Edits to a nanobody modelled against an ASCH domain-containing protein

The starting design is a nanobody (VHH) of 120 residues, modelled against a surface of helices and loops on an ASCH domain-containing protein from the Parcubacteria group. All structures and effects on binding described here are computed, and none has been tested by experiment.

Target sequence: MPNKAYTLRFSKVNRDSWNAIRLGAKKIETRAATVRYREIRAGDTLAFVCGRTRFKKRARRVRIFPTVASLLRTYRVTDINPYLSSAKELRAKYDSFSKYREKIRRHGLIAIELKE

Starting nanobody: EVQLVESGGGLVQAGGSLRLSCAASGFTFSKYHMYWYRQAPGKEREWVAAIYTDGRTNYADSVKGRFTISRDNSKNTVYLQMNSLKPEDTAVYYCNVVLMKGPFSHSSYWGQGTQVTVSS

Predicted complex (target, then binder):
């Protein structure tokens, strides 16, 4: 199903992560792998939205992981968030999102490697 | 106060080399990842390279194999060695650090930039 488009929204407090994607420093986006995100495939278009601004990237590779631990066996913390240094910091970042610990427990994580 | 001061830019012929430096102060340098970005006229700023606190590096595809980022924690300085320069590398180059003040709070700091001009 080529050329599907998905919107990935960022709150104001996460503008630094949105900017890191926009400027190229963050090459991998992760989300709790809820139903709407599990359909994302390589080649799909992703609109990254923060406030009134948006940009697009393409999905290069998509992987699903049952846990944060399994995600971190494949990716380093800095691959996921270039400003963090430890698994503890990454888990704290996920916990800052509403009910995200439980969402990850139920659905796992989707990791989306990005390209232009 | 956090300060980042870039130097080493200039005019160079295509195929040439330059080494940029970024002197950092006002924070515990060794505890933070350091970044280079660049901005060409009329374009958005783009990430170029990262060096992490454990010494690992990462590069934009456009510069892999030509640019090398390094750091010297004893001098609070990050470097960008640029080889095989091309006209499309012409830009203002910026040093960057993001200080984490908690899971919800970040402060991004930038230098004033150093101009690199590559003539064909």
């Amino acid at each position: 199903m080529p050329n599907k488009a998905y919107t990935l929204r960022f709150s104001k407090v996460n503008r630094d992560s949105w900017n890191a994607i926009r400027l190229g420093a963050k090459k991998i986006e992760t989300r709790a792998a809820t139903v709407r995100y599990r359909e994302i495939r390589a080649g799909d278009t992703l609109a990254f939205v923060c406030g009134r601004t948006r940009f697009k990237k393409r999905a290069r590779r998509v992987r699903i992981f049952p846990t944060v631990a399994s995600l971190l066996r494949t990716y380093r913390v800095t691959d996921i968030n270039p400003y963090l240094s430890s698994a503890k910091e990454l888990r704290a970042k996920y916990d800052s999102f509403s009910k995200y610990r439980e969402k990850i427990r139920r659905h796992g994580l989707i990791a989306i490697e990005l390209k232009e | 106060e956090v300060q980042l001061v870039e130097s080493g830019g200039g005019l160079v012929q295509a195929g040439g080399s330059l080494r940029l430096s970024c002197a950092a102060s006002g924070f515990t340098f060794s505890k933070y990842h350091m970044y280079w970005y660049r901005q060409a006229p009329g374009k958005e700023r783009e990430w170029v390279a990262a060096i992490y606190t454990d010494g690992r590096t990462n590069y934009a595809d456009s510069v892999k194999g030509r640019f090398t980022i390094s750091r010297d924690n004893s001098k609070n300085t990050v470097y960008l060695q640029m080889n095989s320069l091309k006209p499309e590398d012409t830009a203002v180059y910026y040093c960057n650090v993001v200080l984490m003040k908690g899971p919800f709070s970040h402060s991004s700091y930038w230098g004033q930039g150093t101009q690199v001009t590559v003539s064909s």

Residues are numbered sequentially along each chain, without an antibody numbering scheme, and all edits are to the binder. In CDR1, His33 lies against target Thr78 and Tyr83 and hydrogen-bonds to target Ser85 and the Leu84 backbone, while binder Tyr35 meets target Pro82 and Tyr83. In CDR2, Tyr52 and Arg56 both reach target Thr78. From CDR3, Val98, Met100, Phe104 and His106 touch target Tyr83, Leu84, Ser96 and Asp16, respectively. The framework also takes part: Tyr37 and Trp47 lie along target Leu23 to Lys27, and binder Glu44 forms a salt bridge with target Arg22.

Round 1. Tyr35→Trp with Asn58→Leu is likely a large setback. Binder Tyr35 rests on target Pro82 and Tyr83 and hydrogen-bonds to the Pro82 backbone, whereas Asn58 in CDR2 only grazes target Lys27. The variant has no reliable placement on the target. Tryptophan is bulkier and lacks the tyrosine hydroxyl, a plausible cause, but the two edits cannot be separated.

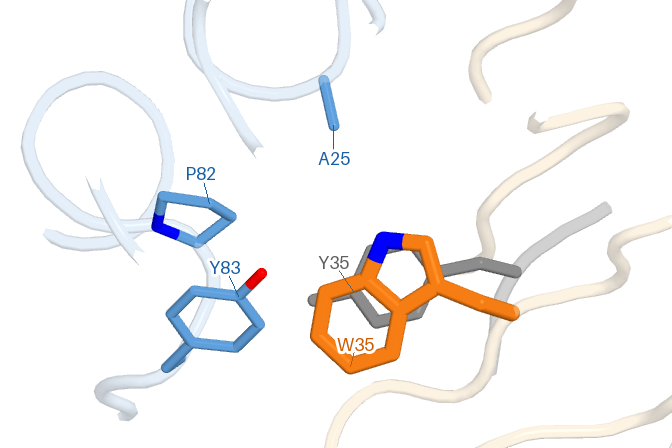
Tyr35→Trp beside target Ala25, Pro82 and Tyr83, with the old side chain in gray, the new one in orange and target residues in blue. These views use one predicted model apiece and draw its polar contacts as dashes; the description keeps to bonds found in a majority of the models.

Round 2. Against the target, the Ser108→Asn variant is predicted to perform far worse than the best design so far, still the starting one. Ser108 in CDR3 makes no lasting contact with the target, yet with asparagine the modelled complex becomes uncertain. The contacts do not explain this result.

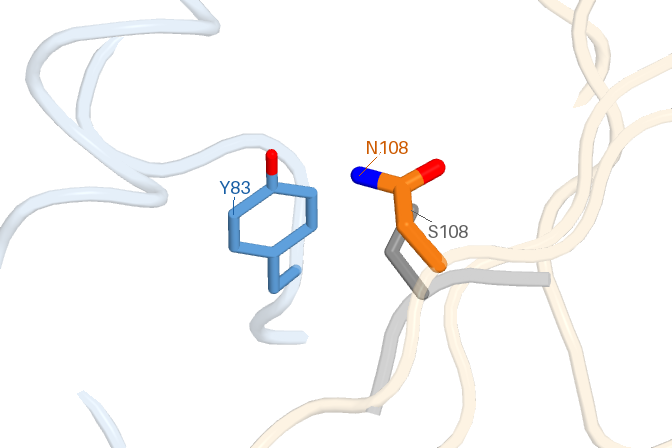
Ser108→Asn, shown with target Tyr83.

Round 3. Grafting Tyr35→Val onto the best design so far is expected to loosen its grip on the target greatly. No dependable binding arrangement emerges. Valine is short and has no hydroxyl, so it probably gives up both the hydrogen bond to the target Pro82 backbone and the ring's contact with target Pro82 and Tyr83.

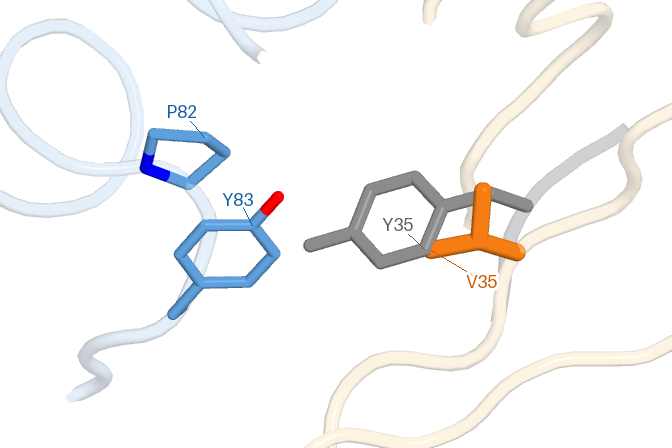
Tyr35→Val beside target Pro82 and Tyr83.

Round 4. Met100→Ile is likely a wash. In CDR3, methionine leans on target Leu84, and isoleucine leans on the neighbouring Tyr83 instead. One hydrophobic contact appears to replace another of similar worth, and the starting design is retained.

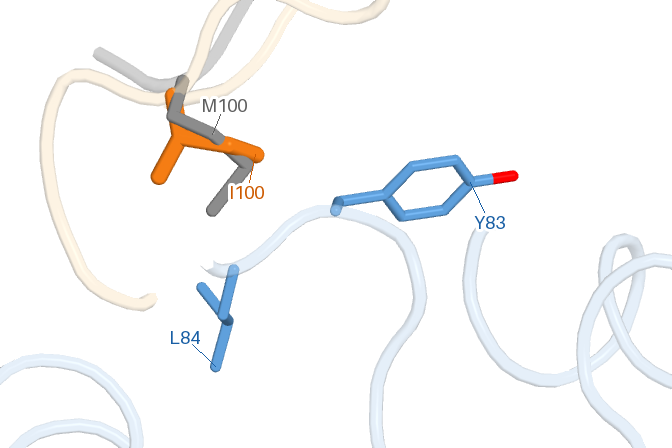
Met100→Ile beside target Tyr83 and Leu84.

Round 5. The Tyr52→Met variant is predicted to perform far worse than the best design so far. The ring of binder Tyr52 lies against target Thr78, and with methionine the nanobody cannot be placed with confidence. A flexible hydrophobic chain may be a poor substitute for a flat, rigid surface.

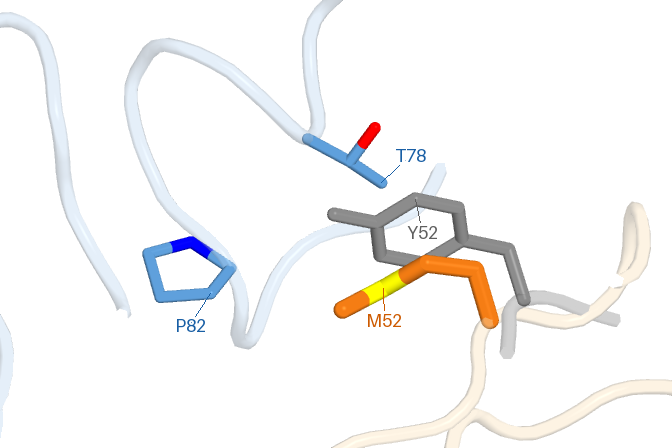
Tyr52→Met beside target Thr78 and Pro82.

Round 6. Introducing Tyr52→Trp into the best design so far sharply loosens its predicted grip. The variant finds no settled position, so the contact with target Thr78 cannot be traced. Aromatic character alone seems insufficient here, and the size or hydroxyl of tyrosine may matter too.

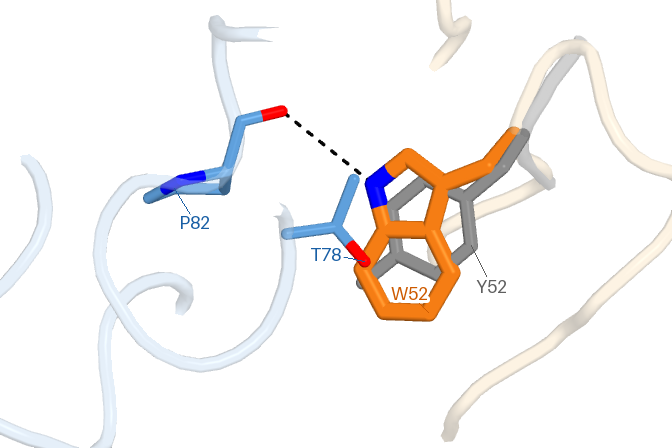
Tyr52→Trp beside target Thr78 and Pro82.

Round 7. Tyr52→Glu with Arg56→Lys is likely a major setback. Binder Arg56 hydrogen-bonds to target Thr78 and lies against target Arg76 despite their shared charge. Lysine keeps that charge with fewer ways to hydrogen-bond, while glutamate removes the ring that covers target Thr78. Either change could account for the poorly defined complex that results.

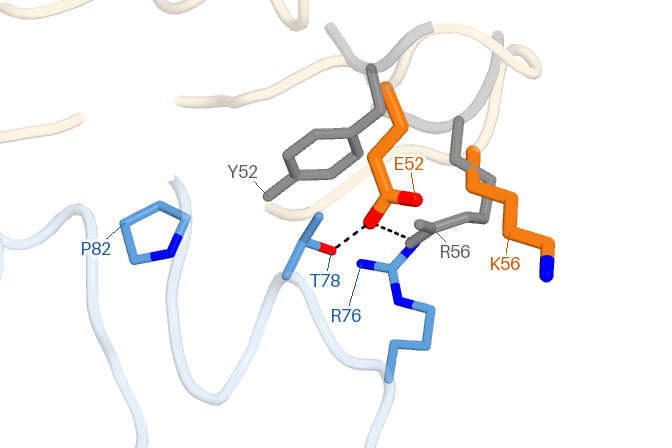
Tyr52→Glu and Arg56→Lys with target Arg76, Thr78 and Pro82.

Round 8. Against the target, the Val98→Tyr variant is computed to perform worse than the best design so far. Both side chains touch target Tyr83 from CDR3, but in the variant binder Tyr35 loses its own contact with that residue. The added ring seems to crowd a space that the two binder positions share.

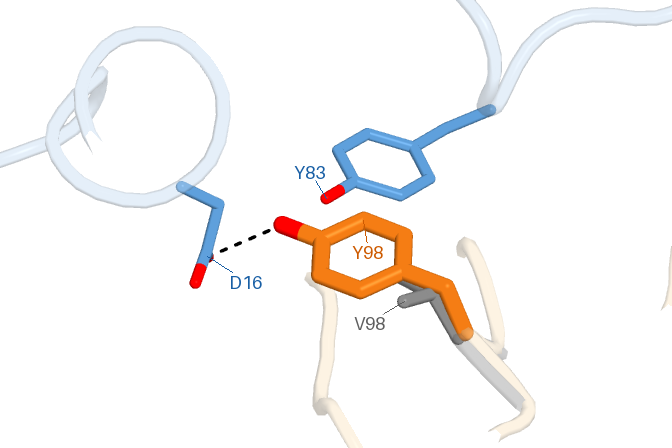
Val98→Tyr with target Asp16 and Tyr83.

Round 9. Grafting Tyr35→Asp and Pro103→Ser onto the best design so far is expected to weaken its hold severely. Pro103 in CDR3 only brushes target Lys93 beforehand, and the variant has no trustworthy placement. Aspartate loses the ring and cannot ordinarily donate a hydrogen bond to the target Pro82 backbone. Serine may also make CDR3 more flexible, so the cause is not isolated.

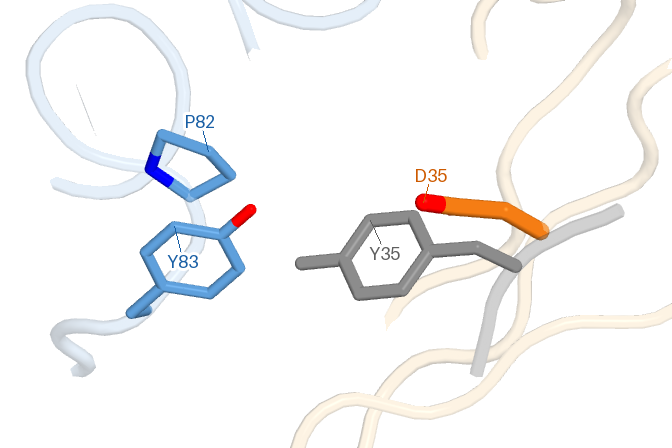
Tyr35→Asp beside target Pro82 and Tyr83.

Round 10. Tyr35→Arg with Arg56→Asp is likely a large step back. Aspartate could in principle attract target Arg76, but it may be too short to keep the hydrogen bond to target Thr78. The new arginine brings a charge to where a ring meets target Pro82 and Tyr83. The modelled complex is too uncertain to show which matters more.

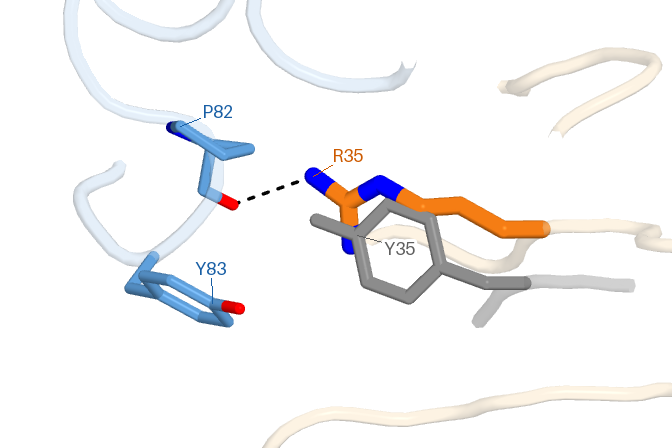
Tyr35→Arg beside target Pro82 and Tyr83.

Round 11. The His33→Tyr variant is predicted to fare far worse than the best design so far. Binder His33 fits against target Thr78 and Tyr83 while hydrogen-bonding to target Ser85 and the Leu84 backbone. With tyrosine, no clear binding position remains. The longer side chain probably cannot place its polar group where the compact histidine ring does.

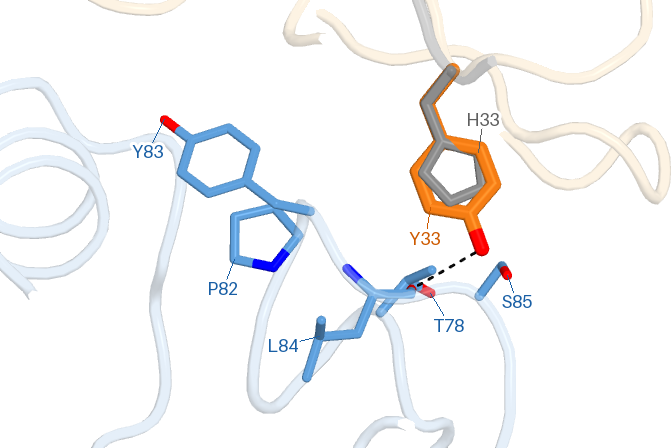
His33→Tyr among target Thr78, Pro82, Tyr83, Leu84 and Ser85.

Round 12. Grafting Phe104→Arg onto the best design so far improves its predicted grip on the target. Phenylalanine simply rests on target Ser96, in a helix. Arginine keeps that contact and adds a hydrogen bond to the Ser96 backbone, and binder Pro103 now settles against target Ala92. A long side chain ending in hydrogen-bond donors seems to anchor CDR3 to this helix. The edit is carried forward.

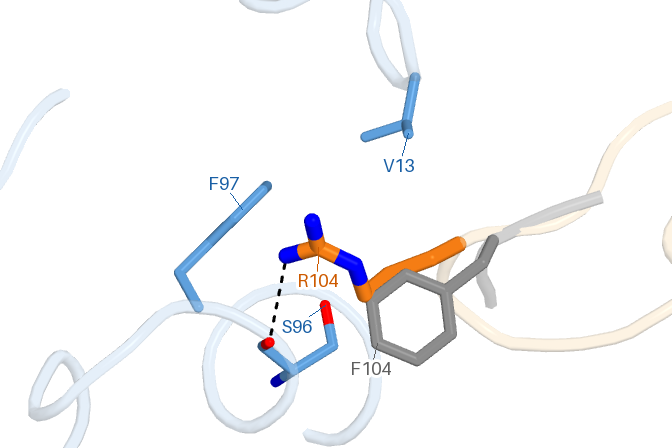
Phe104→Arg with target Val13, Ser96 and Phe97.

Round 13. His33→Asn is likely a setback for the design that now carries Arg104. Asparagine hydrogen-bonds to the backbone of target Pro82 and Leu84, but loses histidine's bond to target Ser85 and its close fit against target Thr78, Tyr83 and Ser85. Backbone hydrogen bonds apparently replace only part of what the ring supplies, and histidine stays.

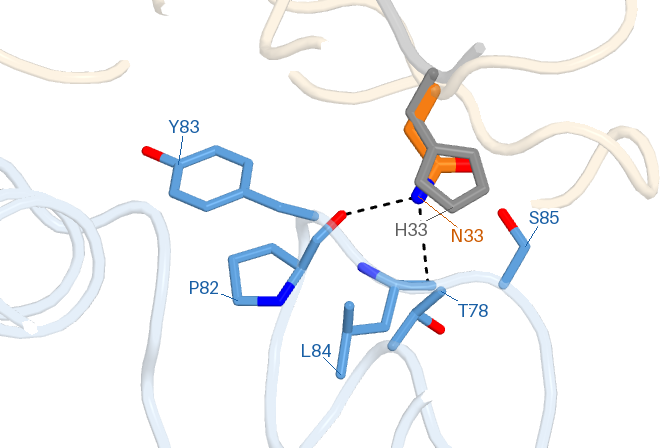
His33→Asn among target Thr78, Pro82, Tyr83, Leu84 and Ser85.

Round 14. Against the target, the Ser105→Arg variant is predicted to perform on par with the best design so far. Neither side chain at this CDR3 position engages the target consistently, which may explain the tolerance. Binder Arg104 gains a contact with target Phe97 without evident benefit, and the edit is not kept.

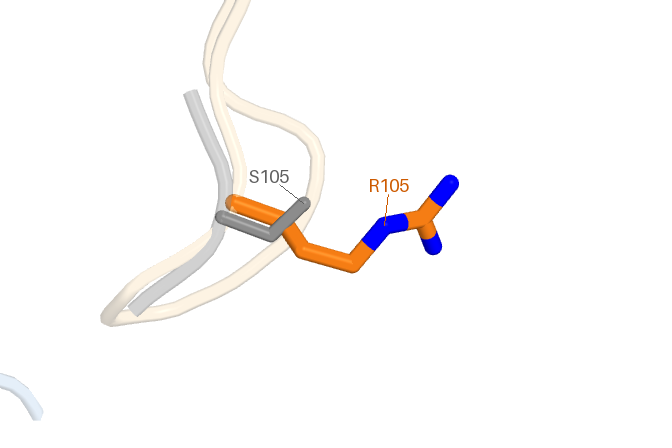
Ser105→Arg, with no target residue near enough to be drawn.

Round 15. Adding Arg56→Glu and Pro103→Asp to the best design so far greatly loosens its modelled grip. By this stage binder Pro103 lies against target Ala92 and Ser96, and its backbone hydrogen-bonds to target Lys93. The variant cannot be positioned reliably. Losing proline's rigid ring, or the bond from binder Arg56 to target Thr78, may outweigh any attraction of the new acids to target Arg76 and Lys93.

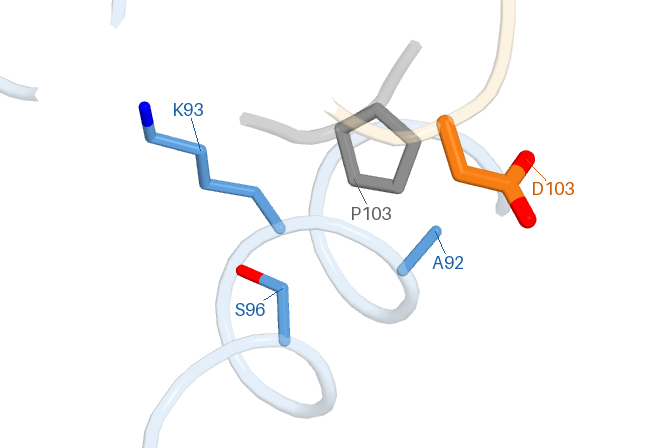
Pro103→Asp with target Ala92, Lys93 and Ser96, the variant superimposed on the earlier design's pose.

Round 16. His33→Tyr with Tyr35→Trp is likely a severe setback. Both CDR1 residues that hydrogen-bond to the target loop from Pro82 to Ser85 become larger, and no convincing complex results. His33→Tyr does comparable harm alone in round 11, and tryptophan shows no sign of compensating.

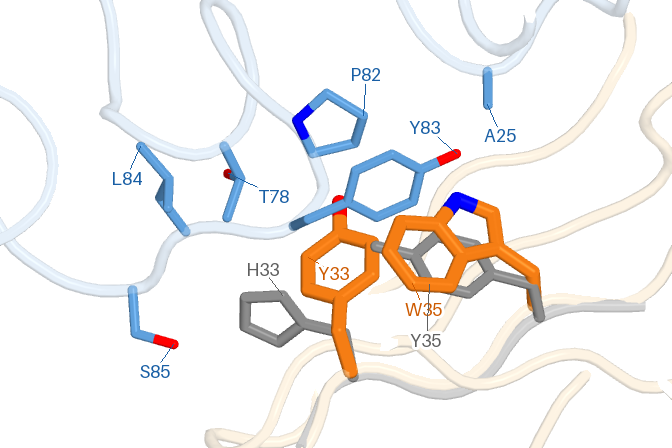
His33→Tyr and Tyr35→Trp with target Ala25, Thr78, Pro82, Tyr83, Leu84 and Ser85, the variant superimposed on the earlier design's pose.

Round 17. The variant combining Val98→Tyr and Met100→Ile is computed to perform worse than the best design so far. Binder position 98 still touches target Tyr83. At position 100, methionine now reaches both target Tyr83 and Leu84, whereas isoleucine here reaches only Tyr83. The single edits in rounds 4 and 8 suggest that the bulky tyrosine is mainly responsible.

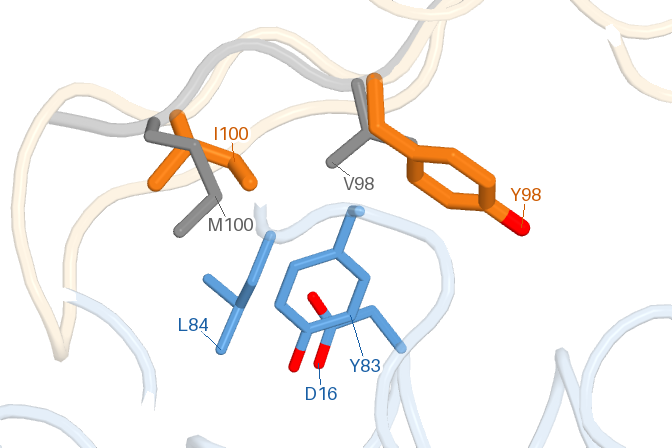
Val98→Tyr and Met100→Ile with target Asp16, Tyr83 and Leu84.

Round 18. Grafting Val98→Ser and Ser108→Gly onto the best design so far is expected to loosen its grip substantially. Binder Ser98 still meets target Tyr83, position 108 remains without a stable contact, and binder Arg104 gains one with target Phe97, so the contacts leave the loss unexplained. A less hydrophobic surface at 98 or a more mobile backbone at 108 could contribute.

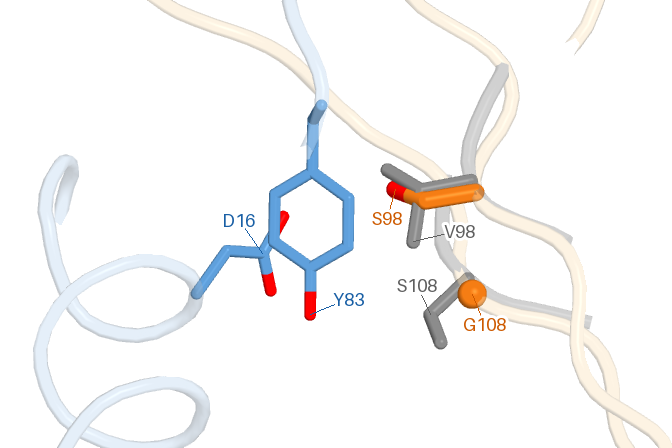
Val98→Ser and Ser108→Gly with target Asp16 and Tyr83.

Round 19. Met100→Ile with His106→Ser is likely an improvement. Isoleucine here preserves methionine's contacts with target Tyr83 and Leu84. Binder His106, which hydrogen-bonds to target Asp16 in the starting design, only rests against it in the best design so far, and serine restores a hydrogen bond. A small hydroxyl group suits a carboxylate partner, and Met100→Ile alone is neutral in round 4. Serine is never tested alone, however, so the gain belongs to the pair. Both edits are kept.

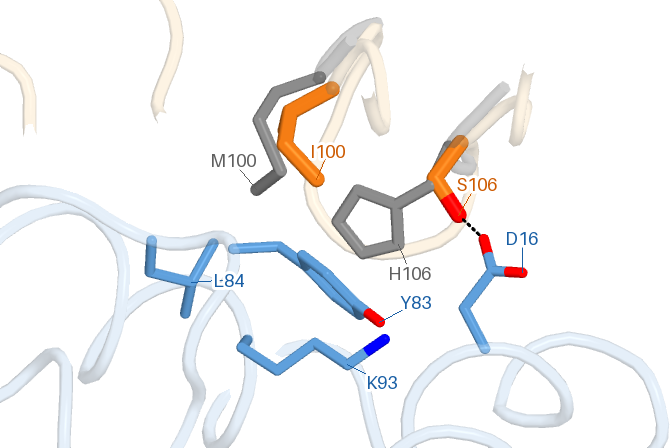
Met100→Ile and His106→Ser with target Asp16, Tyr83, Leu84 and Lys93.

The best design overall carries Met100→Ile, Phe104→Arg and His106→Ser, all in CDR3. It is predicted to bind far better than the starting design, and its interface is modelled with confidence.

Final nanobody: EVQLVESGGGLVQAGGSLRLSCAASGFTFSKYHMYWYRQAPGKEREWVAAIYTDGRTNYADSVKGRFTISRDNSKNTVYLQMNSLKPEDTAVYYCNVVLIKGPRSSSSYWGQGTQVTVSS

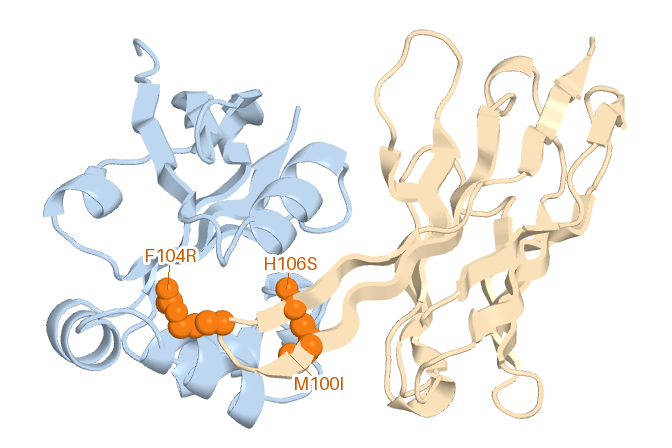
The whole final complex, with the target in pale blue, the binder in pale orange and the side chains that differ from the start as orange spheres.

The predictions favor a binder that fits closely around the target stretch from Thr78 to Ser85. On the binder, this means a compact hydrogen-bonding ring at His33, a tyrosine at 35 that reaches the target Pro82 backbone, and another at 52 against target Thr78. Modest hydrophobic side chains complete the patch, with valine at 98 on target Tyr83 and isoleucine or methionine at 100 on target Tyr83 and Leu84. Framework Tyr37, Glu44 and Trp47 keep their contacts with target Arg22 to Ala25, although no edit tests them.

The predicted gains lie where CDR3 meets the target's helices. Binder Arg104 offers a long hydrogen-bond donor to the target Ser96 backbone and also touches target Val13, with binder Pro103 lying alongside on target Ala92 and Ser96. Binder Ser106, in combination with Ile100, offers a small polar partner to target Asp16.

The predictions disfavor every tested replacement of binder His33, Tyr35 and Tyr52, as well as a bulky ring at 98. They give no support to an acid at binder position 56, despite the nearby target Arg76, though that change is only tested alongside others. They also favor leaving binder Ser108 alone, even though it has no steady contact with the target.